Side-chain replacements in a minibinder against a Sphingobium head-tail joining protein

The target was the head-tail joining protein from an unclassified Sphingobium.

Target sequence: MRPDEEAALADIRAAFSETVIYTGAGLASKPIPAVRMEDGAPAFQGAGSTLRKITFEIAQADLPSEPRKGDLLVSDGVECKVIDRTRRDDVAAWWLVVQA

Starting binder sequence: SREELEKMASILEKVIFLLKIIEKKAEGEEKEEAKELIKQLKEILDKVKNKGIEPTEKEMKIIKRSVASILKNRGIIFQ

Modelled complex:
């Protein structure tokens, strides 16, 4: 992996981080940075498909232990529940799928 | 402010840089998405860098979609 590619990715992650309030993995309602990766679902999904799959990327360093299903994440005032997790050691992060 | 516009321009250049790597290495839908996003981002970058115009809400959605694409496809970038 080239250093300039790694540096660009780090700058992008930092620029698009938001603060979420996380409960779980050793945290109690703690503000931590996260990057929202909402799928660009087409507008065709209609009312019955308003349940969005939202994925947050959170640095491993910001979580004292492993996140688990059922952990809580508040983003922009909306409380979401972690329903899936993926460990991303390549960028020292977790991908957490959440559902409101 | 000018400082925020310069930071946005710098970030847009980095997003385009990584998307060009995805465009070169990816195939199919991921490649075509990268091509379209690069085209749209270059227009946004021109407005920010050369005209001092902040991205609109629609343009910010394009930028965020591009960031999500980079994060989801970084296995391709780092091959």
């Amino acid at each position: 992996m080239r250093p300039d590619e790694e540096a660009a990715l780090a700058d992008i992650r930092a620029a698009f981080s938001e603060t979420v309030i996380y409960t779980g993995a050793g945290l109690a309602s703690k503000p931590i940075p996260a990057v929202r990766m909402e799928d660009g679902a087409p507008a065709f999904q209609g009312a019955g498909s308003t349940l969005r799959k939202i994925t947050f990327e959170i640095a491993q360093a910001d979580l004292p232990s492993e996140p688990r299903k059922g952990d809580l994440l508040v983003s922009d005032g909306v409380e979401c529940k972690v329903i899936d997790r993926t460990r991303r050691d390549d960028v020292a992060a977790w991908w957490l799928v959440v559902q409101a | 402010s000018r400082e925020e516009l310069e930071k946005m321009a710098s970030i847009l250049e980095k997003v385009i840089f990584l998307l060009k790597i995805i465009e070169k290495k990816a195939e199919g839908e991921e490649k075509e998405e990268a091509k379209e996003l690069i085209k749209q981002l270059k227009e946004i970058l021109d407005k920010v860098k050369n005209k001092g115009i902040e991205p609109t809400e629609k343009e910010m959605k394009i930028i965020k979609r591009s960031v999500a694409s980079i994060l989801k496809n970084r296995g391709i970038i780092f091959q």

None of these binders was made or assayed, so every structure and outcome here is a prediction.

1. The first variant combined A68→S and F78→L in binder helix 3. A68 had touched target M37, and F78 had rested against target M1, E5 and L9. Predicted engagement improved over the starting design, and this became the current lead. S68 kept M37 and hydrogen-bonded to the backbone of target E38, while L78 met target R2 and L9. The added hydroxyl plausibly helped, though neither replacement was tried alone.

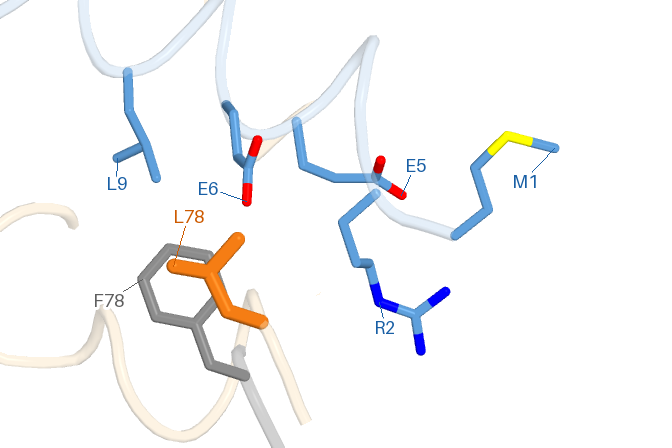
F78→L beside target M1, R2, E5 and L9, with the old side chain gray, the new one orange and target residues blue. These views use one predicted model apiece and draw its polar contacts as dashes; only those that persist from model to model count as bonds in the text.

2. V67→M changed a helix 3 valine that sat against target I12 and F16. With the current lead as the baseline, it lowered predicted affinity. Methionine reached the same residues, but binder L71 lost target V35 and binder K72 lost target W95. The longer side chain may have nudged the helix out of place.

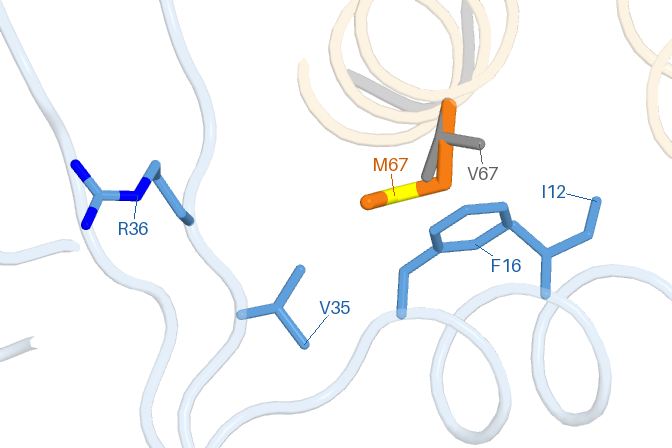
V67→M with target I12, F16 and V35.

3. S68→I and L71→Q came together in helix 3, where S68 had contacted target M37 and the E38 backbone, and L71 target V35 and M37. The modelled complex became less stable. I68 touched E38 without the hydrogen bond, Q71 kept only M37, and binder R74 lost its salt bridge to target E57. Either removing the hydroxyl or putting an amide on a nonpolar patch could have been responsible.

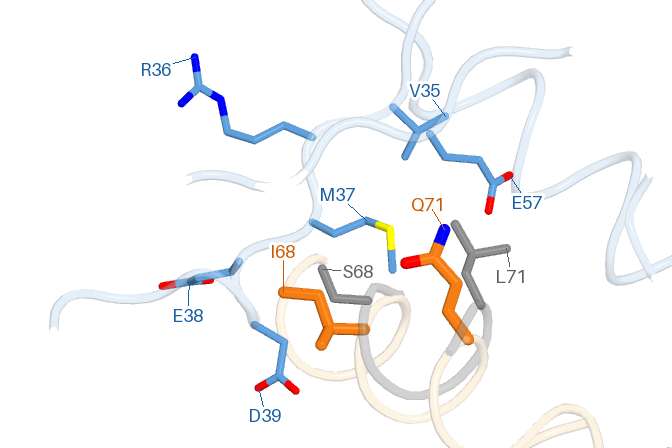
S68→I and L71→Q with target V35, M37, E38 and E57.

4. K61→R and L78→K altered helix 3, where K61 had been near the like-charged target R52, and L78 had touched target R2 and L9. The pair left computed affinity about unchanged and was not kept. R61 found no lasting partner, and K78 only grazed target M1 and D90, suggesting that neither position was essential.

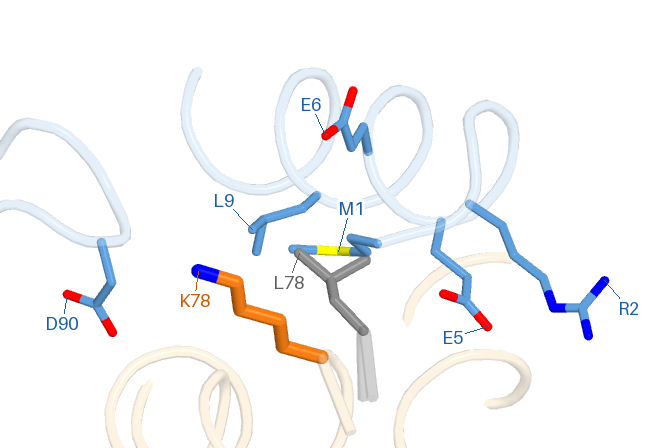
L78→K with target M1, R2, L9 and D90.

5. K14→F replaced a helix 1 lysine that lay along target A8, D11 and I12 and formed a salt bridge with D11. Introducing it lowered predicted binding sharply. The ring touched the same residues but could not pair with the carboxylate. The lost charge pairing was the likeliest cause, and nonpolar contact apparently could not make up for it.

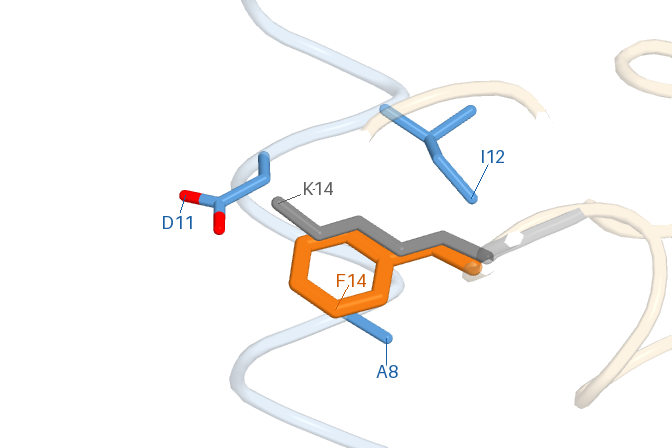
K14→F with target A8, D11 and I12.

6. V67→I was paired with Q79→E at the binder's tail. V67 had contacted target I12 and F16, and Q79 had made a backbone hydrogen bond to target R2. According to the prediction, the pair likely diminished binding. Those contacts survived, but binder K64 lost target F16. Extra bulk at 67 would fit the methionine result, although the new negative charge could also have contributed.

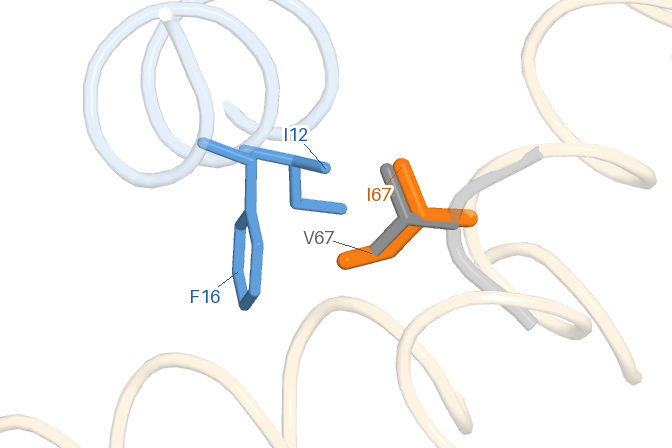
V67→I with target I12 and F16.

7. V15→I enlarged a helix 1 residue that touched target I12. Predicted engagement was comparable to that of the current lead, so valine stayed. I15 also reached target F16, while binder I11 traded F16 for target I12. The contacts seemed to have been redistributed with little net gain.

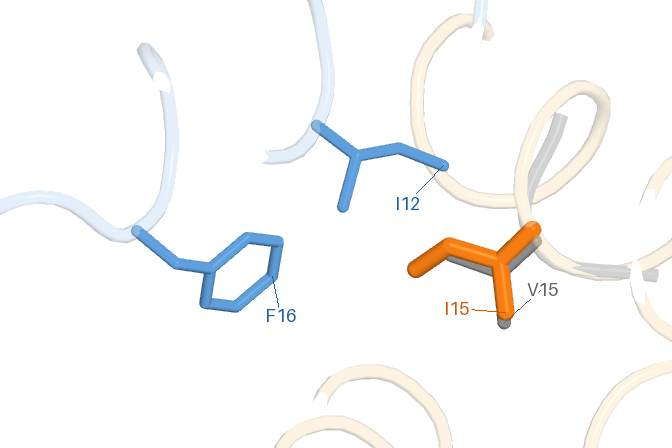
V15→I with target I12 and F16.

8. S69→L and K72→F were made in helix 3. S69 had no regular partner, while K72 had touched target M37 and W95 and formed a salt bridge with target D39. Against the current lead, predicted affinity rose, and both replacements were carried forward. F72 spread over target M37, E38, D39, T55 and W95, and binder R65 gained a hydrogen bond to the E38 backbone. The ring's broad contact probably outweighed the lost salt bridge. L69 made no lasting contact, but might have helped by favoring the helix.

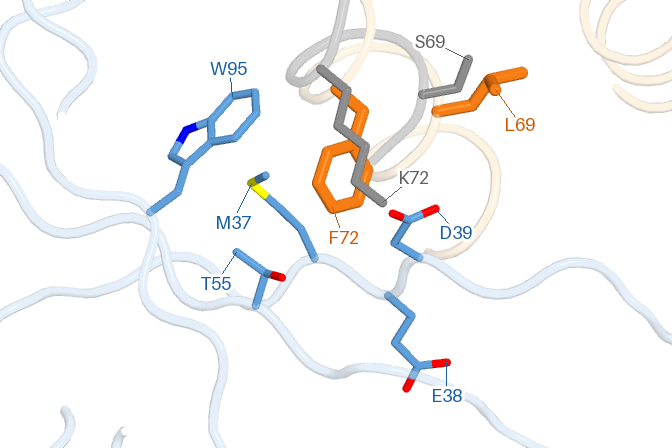
K72→F and S69→L with target M37, D39, T55 and W95.

9. K14→I and V67→W replaced the helix 1 lysine paired with target D11 and the helix 3 valine facing target I12 and F16. The complex was predicted to be far less stable. No reliable binding pose emerged, so new contacts could not be read. Losing the charge at 14 and crowding 67 both fitted earlier results, but their shares could not be separated.

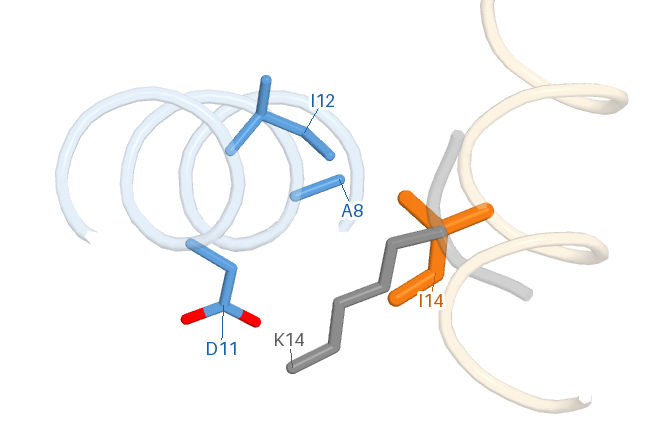
K14→I with target A8, D11 and I12.

10. F72→Y and L78→E changed the binder ring lying across target M37, T55 and W95, and the leucine then touching target E6 and L9. Together they lowered computed affinity. Y72 hydrogen-bonded to T55, but E78 sat near the like-charged target D90, and binder R74 lost its salt bridge to target E57. Repulsion at 78 was a reasonable suspect, though tyrosine could not be cleared.

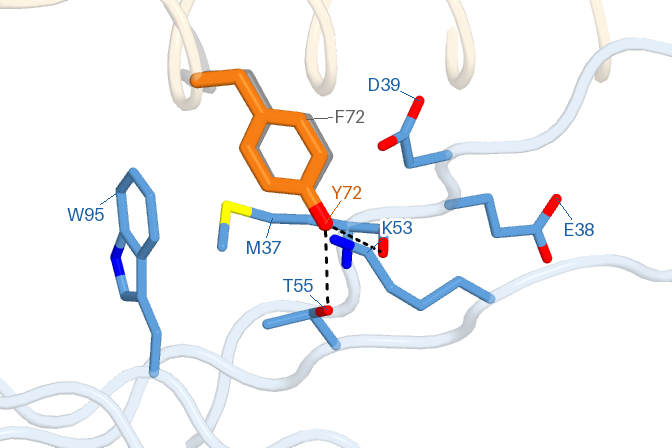
F72→Y with target M37, D39, T55 and W95.

11. F72→L and L78→Y revisited the same positions, facing the target's M37 and W95 patch and its E6 and L9, respectively. Introducing them left predicted binding about intact, and the current lead stood. L72 retained target M37, D39 and W95, while Y78 touched target M1. This suggested that a nonpolar side chain could serve at 72 without being aromatic.

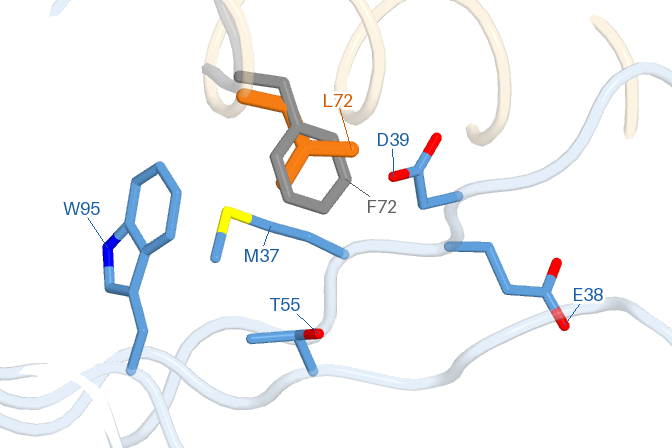
F72→L with target M37, D39 and W95.

12. K25→W removed a helix 1 charge that lay near the similarly positive target R2. The prediction indicated little or no effect on binding, and it was not adopted. W25 made no persistent contact with the target, so the repulsion it relieved had probably been minor.

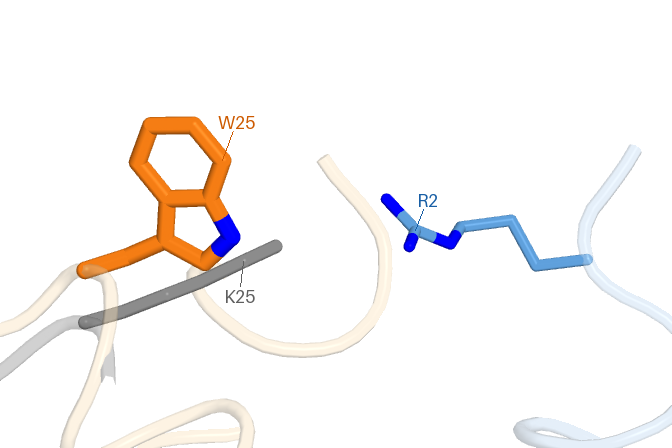
K25→W with target R2.

13. K64→N shortened a helix 3 side chain that leaned on target F16. Modelled engagement was similar to that of the current lead, which kept its lysine. N64 only brushed F16, and binder L71 regained target V35. The lysine's contact was apparently dispensable or was offset by that gain.

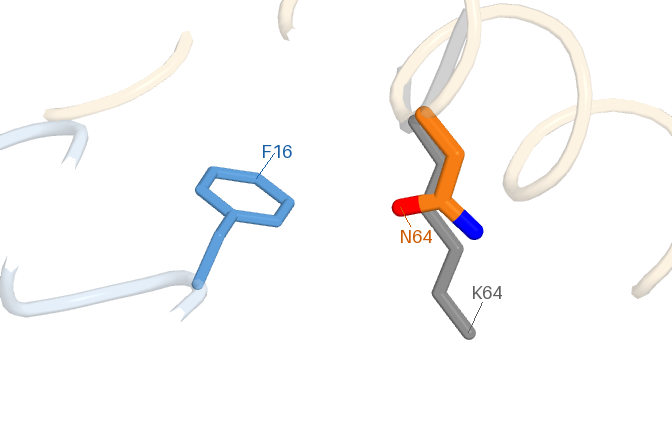
K64→N with target F16.

14. K25→L again replaced the helix 1 lysine near target R2. Predicted affinity stayed around the current lead's level, and lysine was retained. Like tryptophan, leucine found no stable partner, supporting the view that this position contributed little.

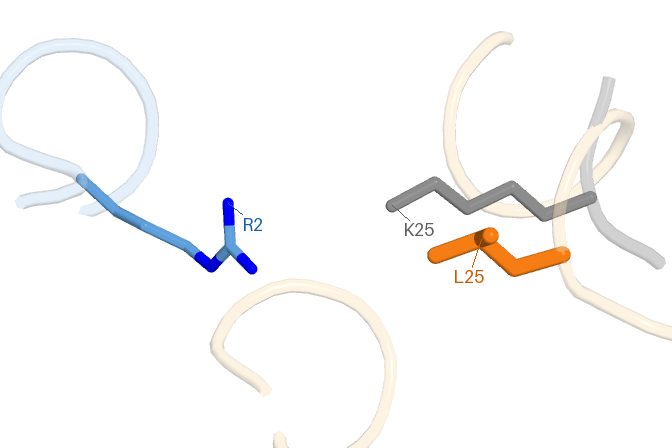
K25→L with target R2.

15. R74→Q replaced a helix 3 arginine that touched target L9 and V91 and formed a salt bridge with target E57, close to the positive target R13. The modelled complex became more stable, and this variant became the current lead. Q74 kept L9 and V91 and hydrogen-bonded to both R13 and E57. A neutral amide can donate and accept hydrogen bonds, which probably suited this site of mixed charge better than arginine did.

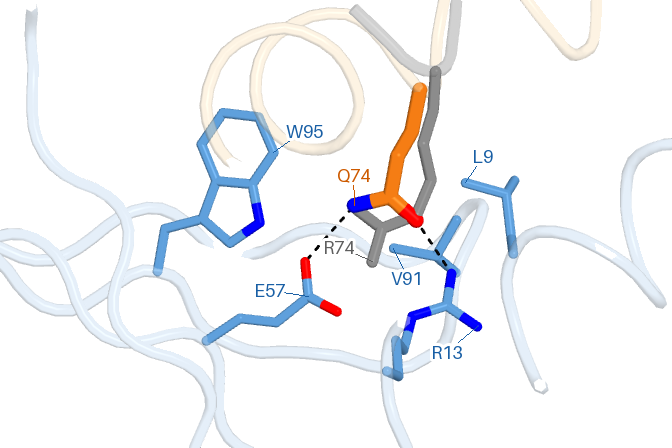
R74→Q with target L9, R13, E57 and V91.

16. F17→R in helix 1 accompanied F72→K in helix 3. F17 had covered target D4, E5 and A8, and F72 target M37, D39, T55 and W95. The combination lowered predicted affinity and was dropped. R17 merely skimmed the old partners, forming no salt bridge, while K72 kept M37 and paired with D39 but lost T55 and W95. Charge seemed a poor substitute for ring contact at one or both sites.

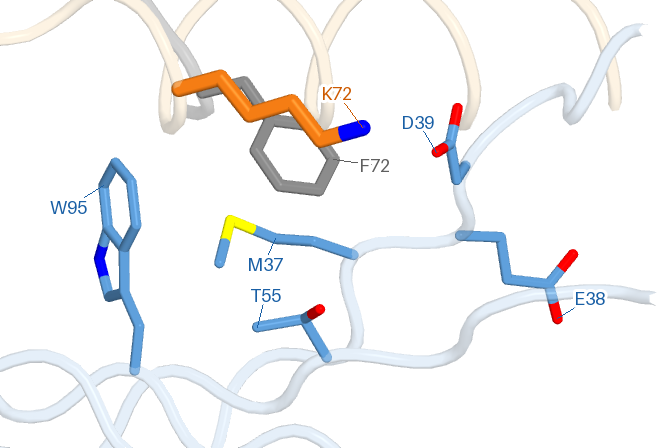
F72→K with target M37, D39, T55 and W95.

The best design overall was variant 15, which carried A68→S, S69→L, K72→F, R74→Q and F78→L. It was predicted to bind far better than the starting design, with a confidently modelled interface.

Final binder sequence: SREELEKMASILEKVIFLLKIIEKKAEGEEKEEAKELIKQLKEILDKVKNKGIEPTEKEMKIIKRSVSLILFNQGIILQ

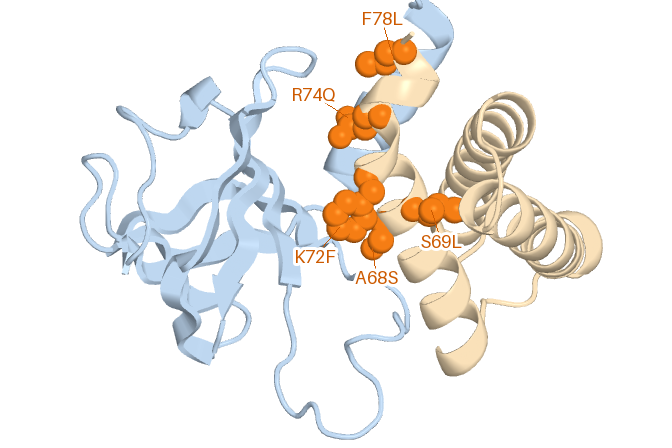
The whole final complex, with the target pale blue, the binder pale orange and side chains that differ from the start as orange spheres.

On binder helix 1, the predictions favored keeping lysine at 14 opposite target D11, since both variants lacking it fared far worse. Around it, binder I11, V15, F17, L18 and I21 supplied nonpolar contact along the target helix, though of these only 15 and 17 were varied.

On helix 3, they favored a compact valine at 67 against target I12 and F16, and a neutral glutamine at 74 bridging target R13 and E57. Paired replacements also pointed, less directly, to serine at 68 for the target E38 backbone, leucine at 71 for target V35 and M37, and phenylalanine or leucine at 72 for target M37 and W95. Binder positions 25, 61 and 64 tolerated what was tried, and 78 accepted several side chains.

The changes to avoid, going by these predictions, were removing the charge at 14 and adding bulk at 67, and probably also placing an acid at 78 or trading nonpolar contacts at 17, 71 and 72 for polar or charged ones.